# Mutations in a minibinder against an AbiEii toxin

The target is the nucleotidyl transferase AbiEii toxin of a type IV toxin-antitoxin system from Bacteroidota.

Target sequence: MPWIEFPFEVKSNWFEGKTIIRTYDINELLGTKLRALYQRSTGRDLFDLDYSRLNHKLEIPTIIDCFYEYMSVSVGKPPTKKEFLLNMEEKENNPDFTGDMEALLRPEIKYDQNAAFEWLKNEIVEKL

Starting binder sequence: GLSEREREDLKDDLTMAFIRFPYSGDEETFYREVSSITGGMTDEEIKAAFPAQIEMMRRLRAAR

Predicted starting complex, target first:
Amino acid sequence: MPWIEFPFEVKSNWFEGKTIIRTYDINELLGTKLRALYQRSTGRDLFDLDYSRLNHKLEIPTIIDCFYEYMSVSVGKPPTKKEFLLNMEEKENNPDFTGDMEALLRPEIKYDQNAAFEWLKNEIVEKL
Amino acid sequence: GLSEREREDLKDDLTMAFIRFPYSGDEETFYREVSSITGGMTDEEIKAAFPAQIEMMRRLRAAR
Repeated sequence: MPWIEFPFEVKSNWFEGKTIIRTYDINELLGTKLRALYQRSTGRDLFDLDYSRLNHKLEIPTIIDCFYEYMSVSVGKPPTKKEFLLNMEEKENNPDFTGDMEALLRPEIKYDQNAAFEWLKNEIVEKL
Repeated sequence: GLSEREREDLKDDLTMAFIRFPYSGDEETFYREVSSITGGMTDEEIKAAFPAQIEMMRRLRAAR
């Protein structure tokens, strides 16, 4: 039953209107999503990044600075551009990663995963 | 319990779910996504935890 206690704590932190305790800048949130994308194999992380660039104006240098901070805290050494690119290519060829969003999205929802990977590589990874 | 990193990841995943309304498609998809993120919250637990977010999502969808 770990989720019962955790959701109540998260509920207190997340219950928005005037009660959200934590206020993330979207760029700071995406810095930790970029870290999560690198460190875990969850296709949702790429979808979150792609959704955000399509719906918000992003500050890429801020996202990268936050990513480096999160990686330095967690593992002490952030990945190089080459290491990140290899990581993304591995996930791009992994059906467990590439299939994650298909079961969650309605068929009429447009998600172009190849375009998401290309954007990520060209606009974020190339600037690492 | 969850590690500090796992708790932060969970919080971040839920935040993204709450702002992804146009891409999640519908309320049923939102429940499945939140259940997946939390490792098995039921629809009733989700409704109890996030009533304002669900209400906003319903209003935005009705306006489309």

Every structure and every change in binding described here is computed rather than measured.

## Y23D

The first candidate replaces Tyr23, in helix 1 of the binder, which rests against the target's Tyr51. In mutant Y23D, predicted target binding is enhanced.

The binder settles into a different position, where its Asp23 keeps the contact with the target's Tyr51 and adds a hydrogen bond to it. A carboxylate is a good acceptor for a tyrosine hydroxyl, which may explain the gain, although new contacts elsewhere on helix 1 could contribute. Y23D is carried forward.

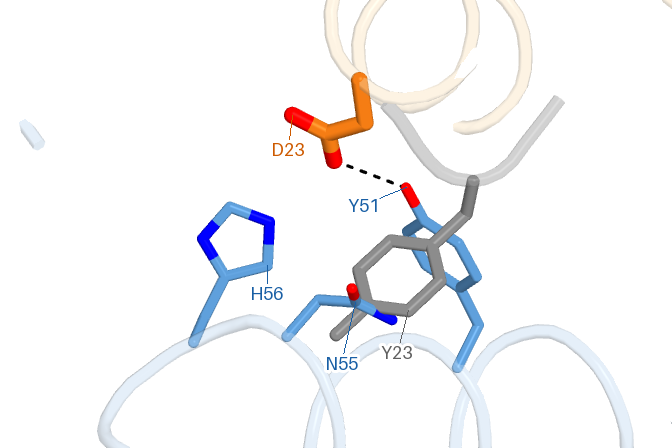
Y23D near target Tyr51, Asn55 and His56, with the old binder overlaid on the new pose, the old side chain gray, the new one orange and target residues blue. These views use one predicted model apiece and draw its polar contacts as dashes; the discussion ignores those that don't recur across predictions.

## R5Q

Binder Arg5, in helix 1, hydrogen-bonds to the target's Gln39 and Ser74 but lies near its positively charged Arg35. If R5Q is made, binding to the target is predicted to be comparable.

The binder moves, and its Gln5 only grazes the target's Arg35. Relief from repulsion may offset the lost hydrogen bonds. The binder keeps Arg5.

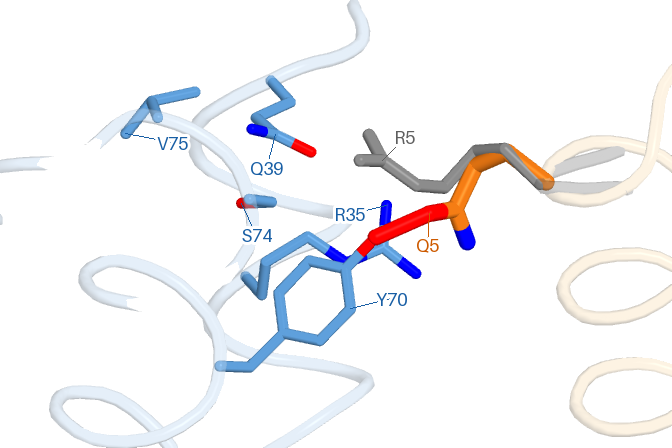
R5Q beside target Arg35, Gln39 and Ser74.

## R7L

Arg7, also in the binder's first helix, has only glancing contact with the target's Phe15. R7L is predicted to be a wash.

The leucine finds no lasting partner, suggesting that this position contributes little with either side chain. The mutation is set aside.

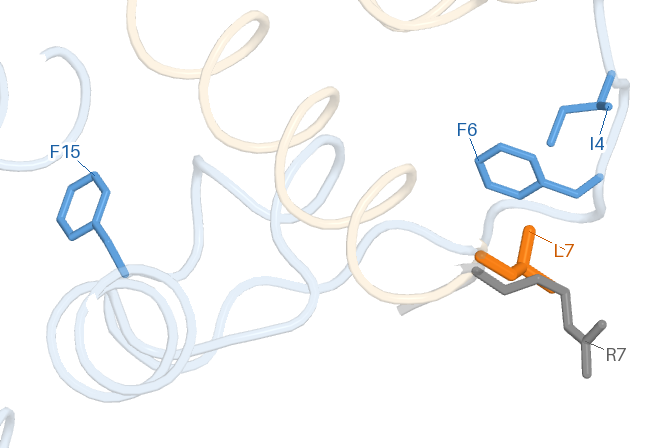
R7L with target Ile4, Phe6 and Phe15.

## T29Q

Binder Thr29, in helix 2, scarcely reaches a stretch of the target containing Leu104, Arg106 and Ile109. T29Q: a far better binder, by prediction.

The glutamine hydrogen-bonds to the target backbone at Leu104 and Arg106 and lies against the target's Leu105 and Ile109. Its greater length probably spans a gap that threonine cannot, delivering an amide that can both donate and accept hydrogen bonds. T29Q joins Y23D in the best design so far.

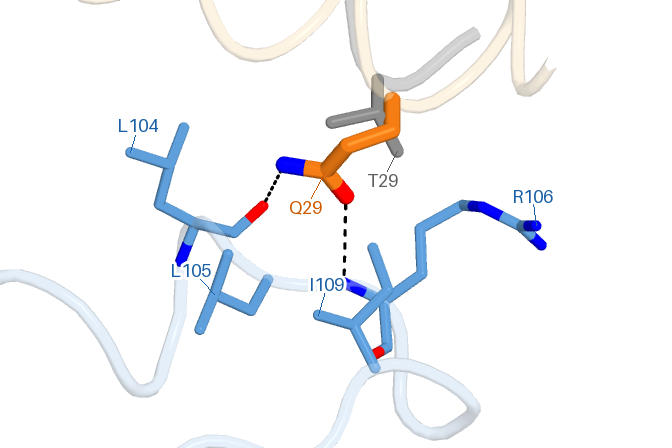
T29Q beside target Leu104, Leu105, Arg106 and Ile109.

## D12L

In helix 1, binder Asp12 sits against the target's Leu29 and Thr32. The D12L variant is expected to engage the target about as strongly as the best design so far does.

The binder repositions, with the leucine touching the target's Thr32 and Lys33. A hydrophobic side chain seems merely to exchange contacts here, and it is not adopted.

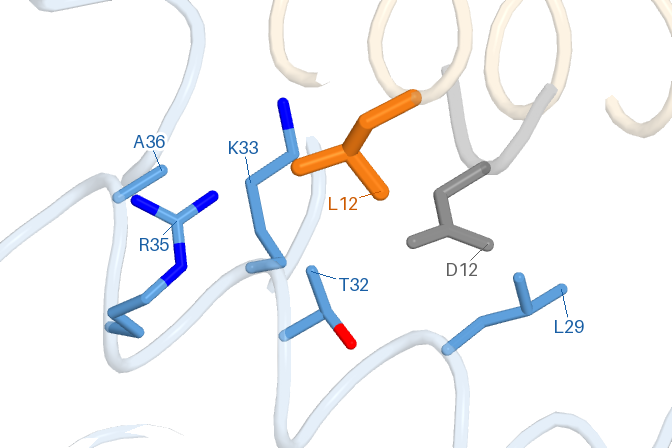
D12L among target Leu29, Thr32 and Lys33.

## T38Y

Thr38, in the binder's second helix, brushes the target's Trp14. In mutant T38Y, computed target binding is essentially preserved.

The new ring meets the target's Phe15, but the salt bridge from binder Asp9 to target Arg40 disappears amid other changes. Gains and losses may cancel, and the threonine stays.

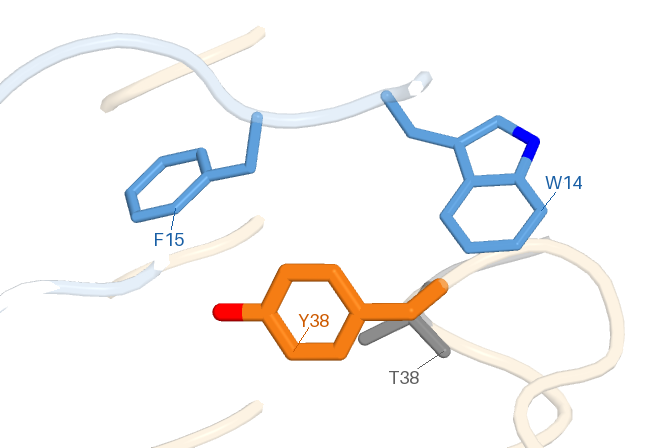
T38Y near target Trp14 and Phe15.

## D13E

Binder Asp13, in helix 1, forms salt bridges with the target's Lys33 and Arg40, close to its acidic Asp45 and Asp48. If D13E is made, binding is expected to be poorer.

The glutamate retains the bridge to target Arg40, loses the one to Lys33 and remains near Asp45. Since the charge is unchanged, the likely cause is geometry: an extra methylene places the carboxylate less favorably among the target's mixed charges. The aspartate is retained.

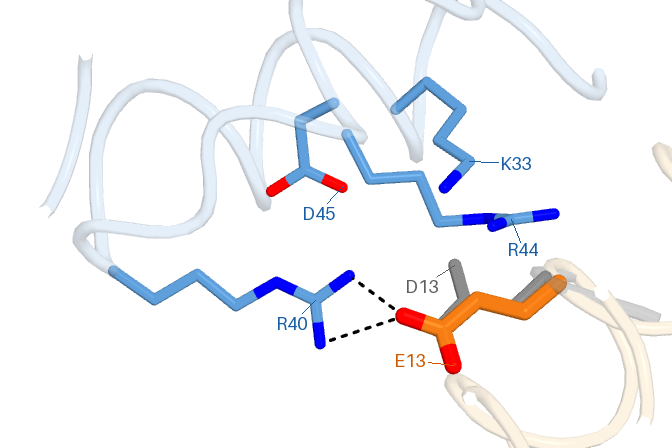
D13E among target Lys33, Arg40, Arg44 and Asp45.

## Q29A

Binder Gln29 bonds to the backbone of the target's Leu104 and Arg106 and contacts its Leu105 and Ile109. Q29A is predicted to be a large setback.

Alanine maintains none of these contacts, and the nearby salt bridge from binder Asp26 to target Arg106 also goes. Together with the threonine result, this suggests that the position needs both reach and hydrogen-bonding ability. Glutamine stays.

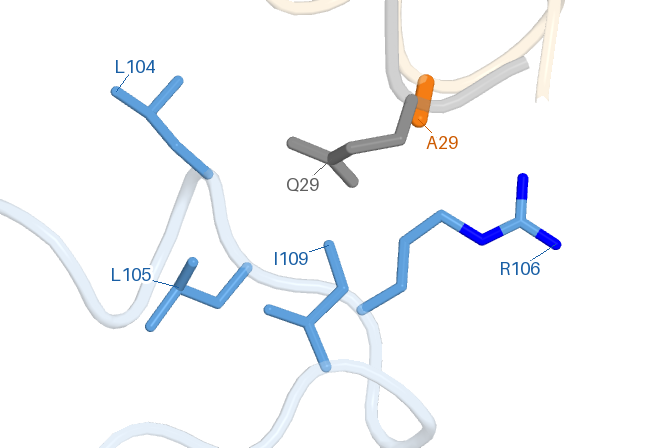
Q29A with target Leu104, Leu105, Arg106 and Ile109.

## R32Y

Arg32, in helix 2 of the binder, lies along the target's Leu104 and Arg106. R32Y: a worse binder in the prediction.

The tyrosine contacts target Leu104 but not Arg106. The binder also shifts, breaking the links from its Asp9 and Ser36 to the target's Arg40 and Arg44, respectively. A rigid ring may follow this surface less well than arginine's flexible chain, and the candidate is dropped.

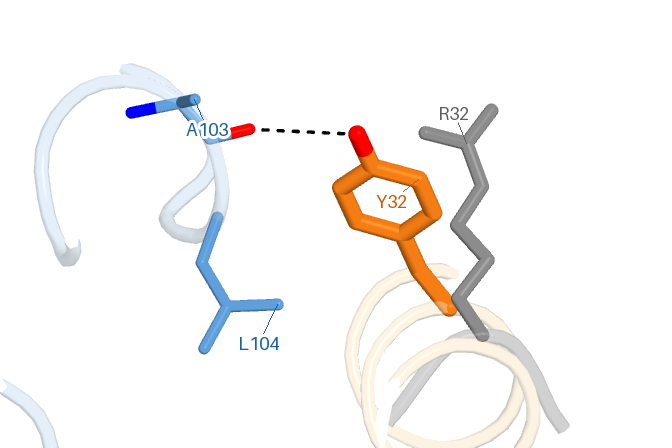
R32Y near target Ala103 and Leu104, with the old binder overlaid on the new pose.

## E8D

Binder Glu8, in helix 1, has no persistent contact with the target. In its modelled binding, the E8D variant roughly matches the best design so far.

The aspartate is equally unengaged, so shortening this side chain probably matters little to the interface. E8D is not carried forward.

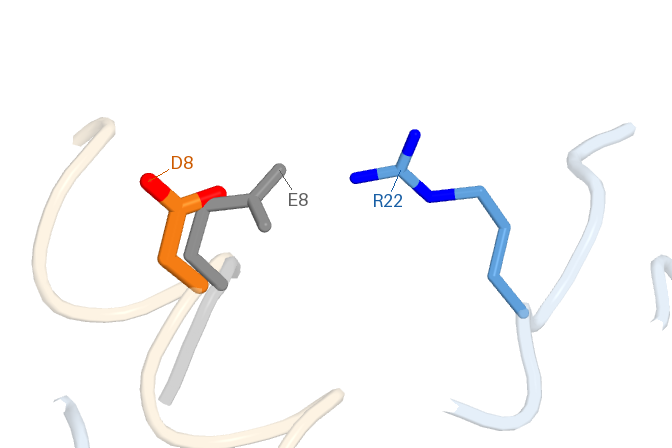
E8D with target Arg22.

## R32E

This candidate reverses the charge of binder Arg32, which leans on the target's Leu104 and Arg106. In mutant R32E, predicted target binding is diminished.

The binder moves, and the glutamate only skims target Leu104. Since neutral tyrosine also falls short, charge reversal is unlikely to be the whole explanation; both replacements give up the contact with target Arg106. The binder keeps its arginine.

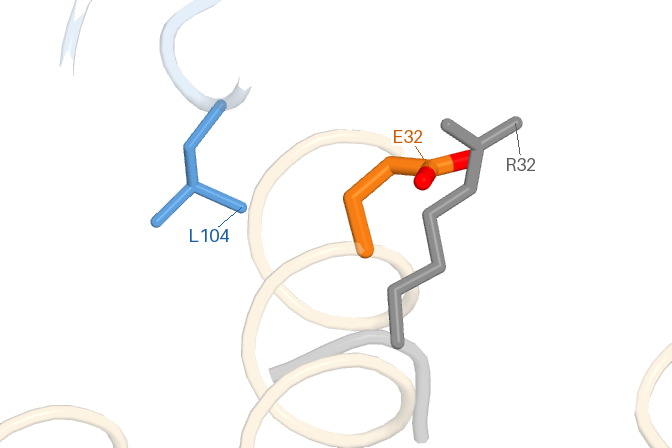
R32E near target Leu104, with the old binder overlaid on the new pose.

## P22Y

Binder Pro22, late in helix 1, makes no sustained contact with the target. If P22Y is made, binding is predicted to be far better.

The tyrosine rests on the target's Met1. Elsewhere, the backbone of binder Gly39 gains a hydrogen bond to target Trp14, and binder Phe50 meets target Ile21. Added packing may help, as may removing a proline, which lacks the backbone NH used in helical hydrogen bonding. This candidate cannot separate the two effects. P22Y is carried forward with Y23D and T29Q.

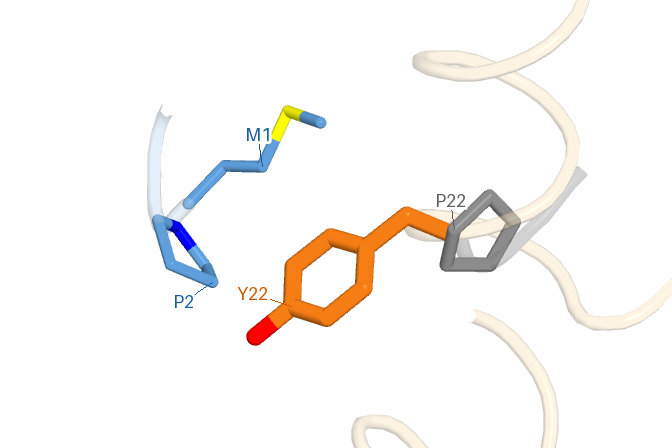
P22Y beside target Met1 and Pro2.

## M57A

Met57, in the binder's fourth helix, lightly touches the target's Ile4. M57A is expected to make little difference.

The alanine has no regular target partner, and neighboring binder Met56 also loses touch with target Ile4. These contacts appear dispensable, but the mutation offers no advantage and is left out.

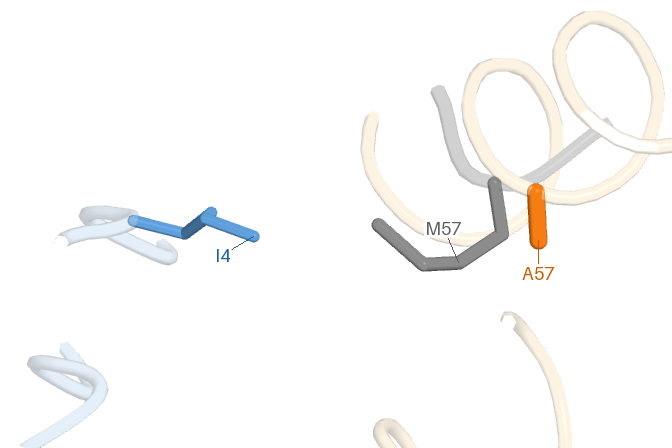
M57A near target Ile4.

## S36R

Binder Ser36, in helix 2, hydrogen-bonds to the target's Arg44. S36R: no appreciable change in computed binding.

On the target, the arginine bonds to the backbone of Asp100 and Glu102, forms a salt bridge with Asp100 and touches Leu104. However, the serine's bond is gone, as are contacts made by binder Leu2, Lys11 and Gly39. The local gains may be paid for elsewhere, and the serine remains.

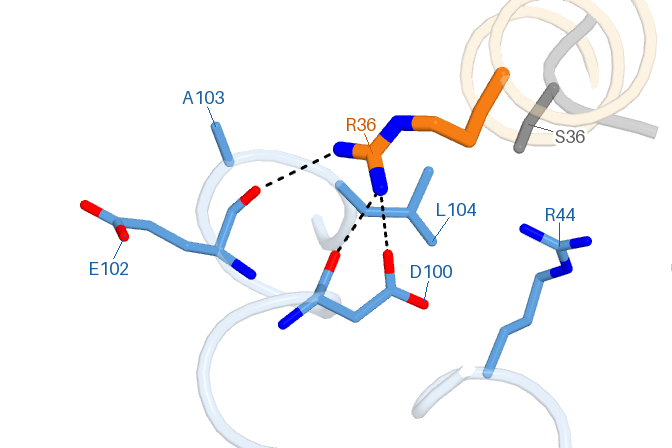
S36R among target Arg44, Asp100, Glu102 and Leu104.

## L60V

In helix 4, binder Leu60 rests against the target's Pro2. The L60V variant is predicted to hold the target about as well as the best design so far does.

The shorter valine loses this contact, which therefore seems to contribute little. The leucine is kept.

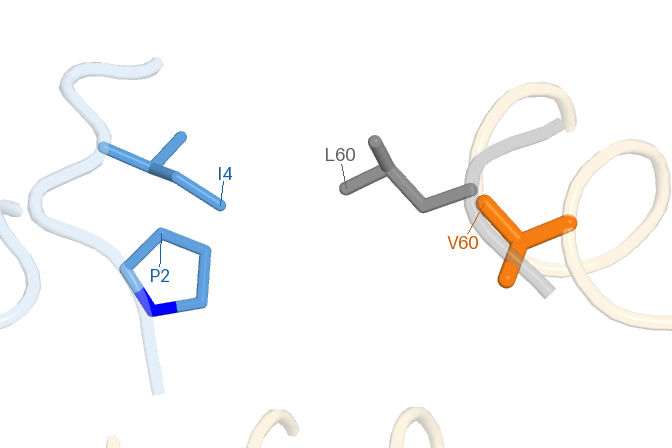
L60V with target Pro2 and Ile4.

## D23E

Binder Asp23 now hydrogen-bonds to the target's Tyr51 and His56 while nestling against that tyrosine. In mutant D23E, modelled target binding is preserved.

The glutamate keeps the hydrogen bonds, though not the packing. This suggests that the carboxylate matters more here than the length of its tether, in contrast to binder position 13. The aspartate stays.

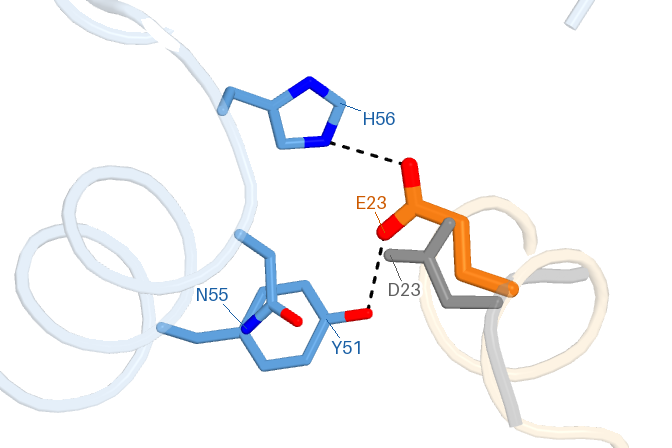
D23E beside target Tyr51, Asn55 and His56.

## T15A

Binder Thr15, midway along helix 1, contacts the target's Tyr24. If T15A is made, binding is expected to be similar.

The alanine touches target Leu29 instead, and binder Phe18 gains contact with target Phe6. The exchange appears even, and the design is left unchanged.

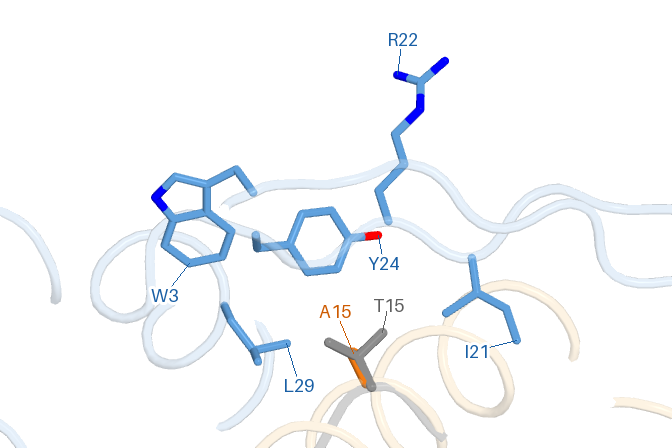
T15A near target Tyr24 and Leu29.

## R5Q with T29Q and P22Y present

In the best design so far, binder Arg5 still lies near the target's Arg35 but lacks its earlier hydrogen bonds. R5Q is again a wash in the prediction.

The glutamine only brushes the target's Arg35 and Ser74, while binder Leu2 and Met41 lose contacts. Removing the positive charge helps in neither background, so the repulsion is probably mild. The arginine remains.

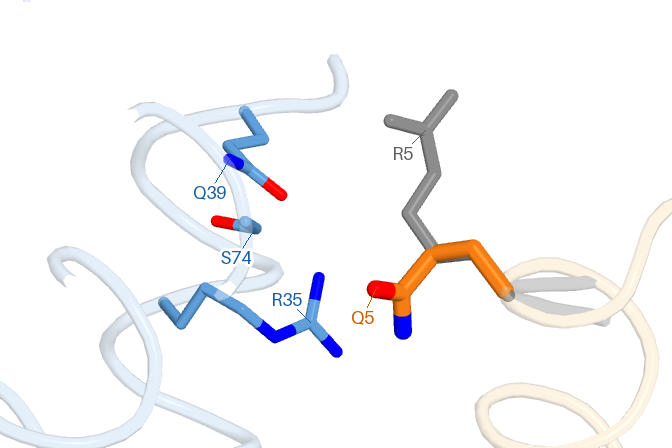
R5Q with target Arg35, Gln39 and Ser74.

## D12N

Binder Asp12 now hydrogen-bonds to the target's Tyr24 and Thr32 and lies against its Tyr24 and Leu29. D12N: about the same predicted binding.

The binder shifts, and the asparagine keeps the interactions with target Thr32 and Leu29 but loses those with Tyr24. As leucine is also tolerated in an earlier background, a negative charge seems unnecessary here. D12N is not adopted.

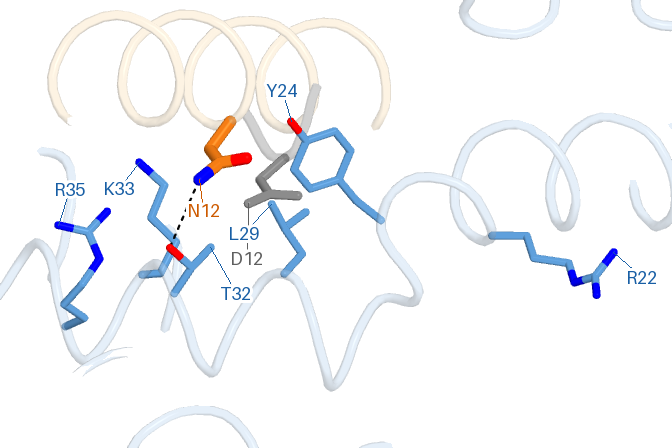
D12N among target Tyr24, Leu29 and Thr32.

## The resulting design and what the target favors

The best design overall carries P22Y, Y23D and T29Q. It is predicted to bind far better than the starting design, and its interface is modelled with confidence.

Final binder sequence: GLSEREREDLKDDLTMAFIRFYDSGDEEQFYREVSSITGGMTDEEIKAAFPAQIEMMRRLRAAR

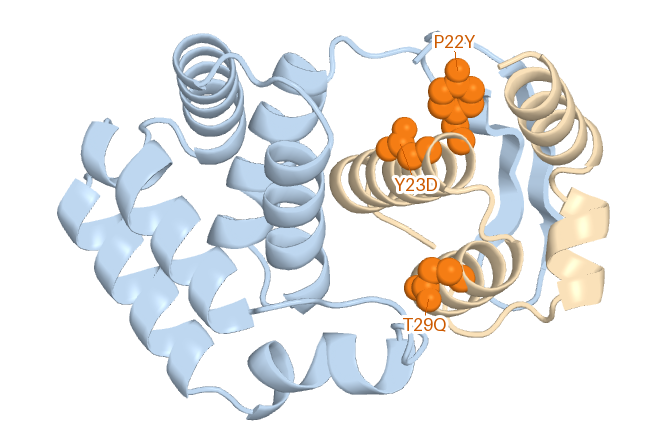
The whole final complex, with the target pale blue, the binder pale orange and the side chains from P22Y, Y23D and T29Q as orange spheres.

On the binder's second helix, the predictions strongly favor glutamine at position 29, apparently because it reaches the target backbone at Leu104 and Arg106. They also favor arginine at position 32, lying along the same stretch of target.

On the first helix, they strongly favor tyrosine over proline at position 22, beside the target's Met1. Binder position 23 does well with either acidic residue, bonding to the target's Tyr51 and His56, whereas position 13 prefers the shorter aspartate for pairing with the target's Lys33 and Arg40. Binder Asp9, Met16 and Arg20 also sit in the modelled interface, but no candidate tests their importance.

The predictions argue against threonine or alanine at binder position 29, tyrosine or glutamate at 32, glutamate at 13, proline at 22 and tyrosine at 23. The mutations tried at positions 5, 7, 8, 12, 15, 36, 38, 57 and 60 change predicted binding little, even when they add contacts, so a new interaction is best weighed against what the rest of the interface gives up.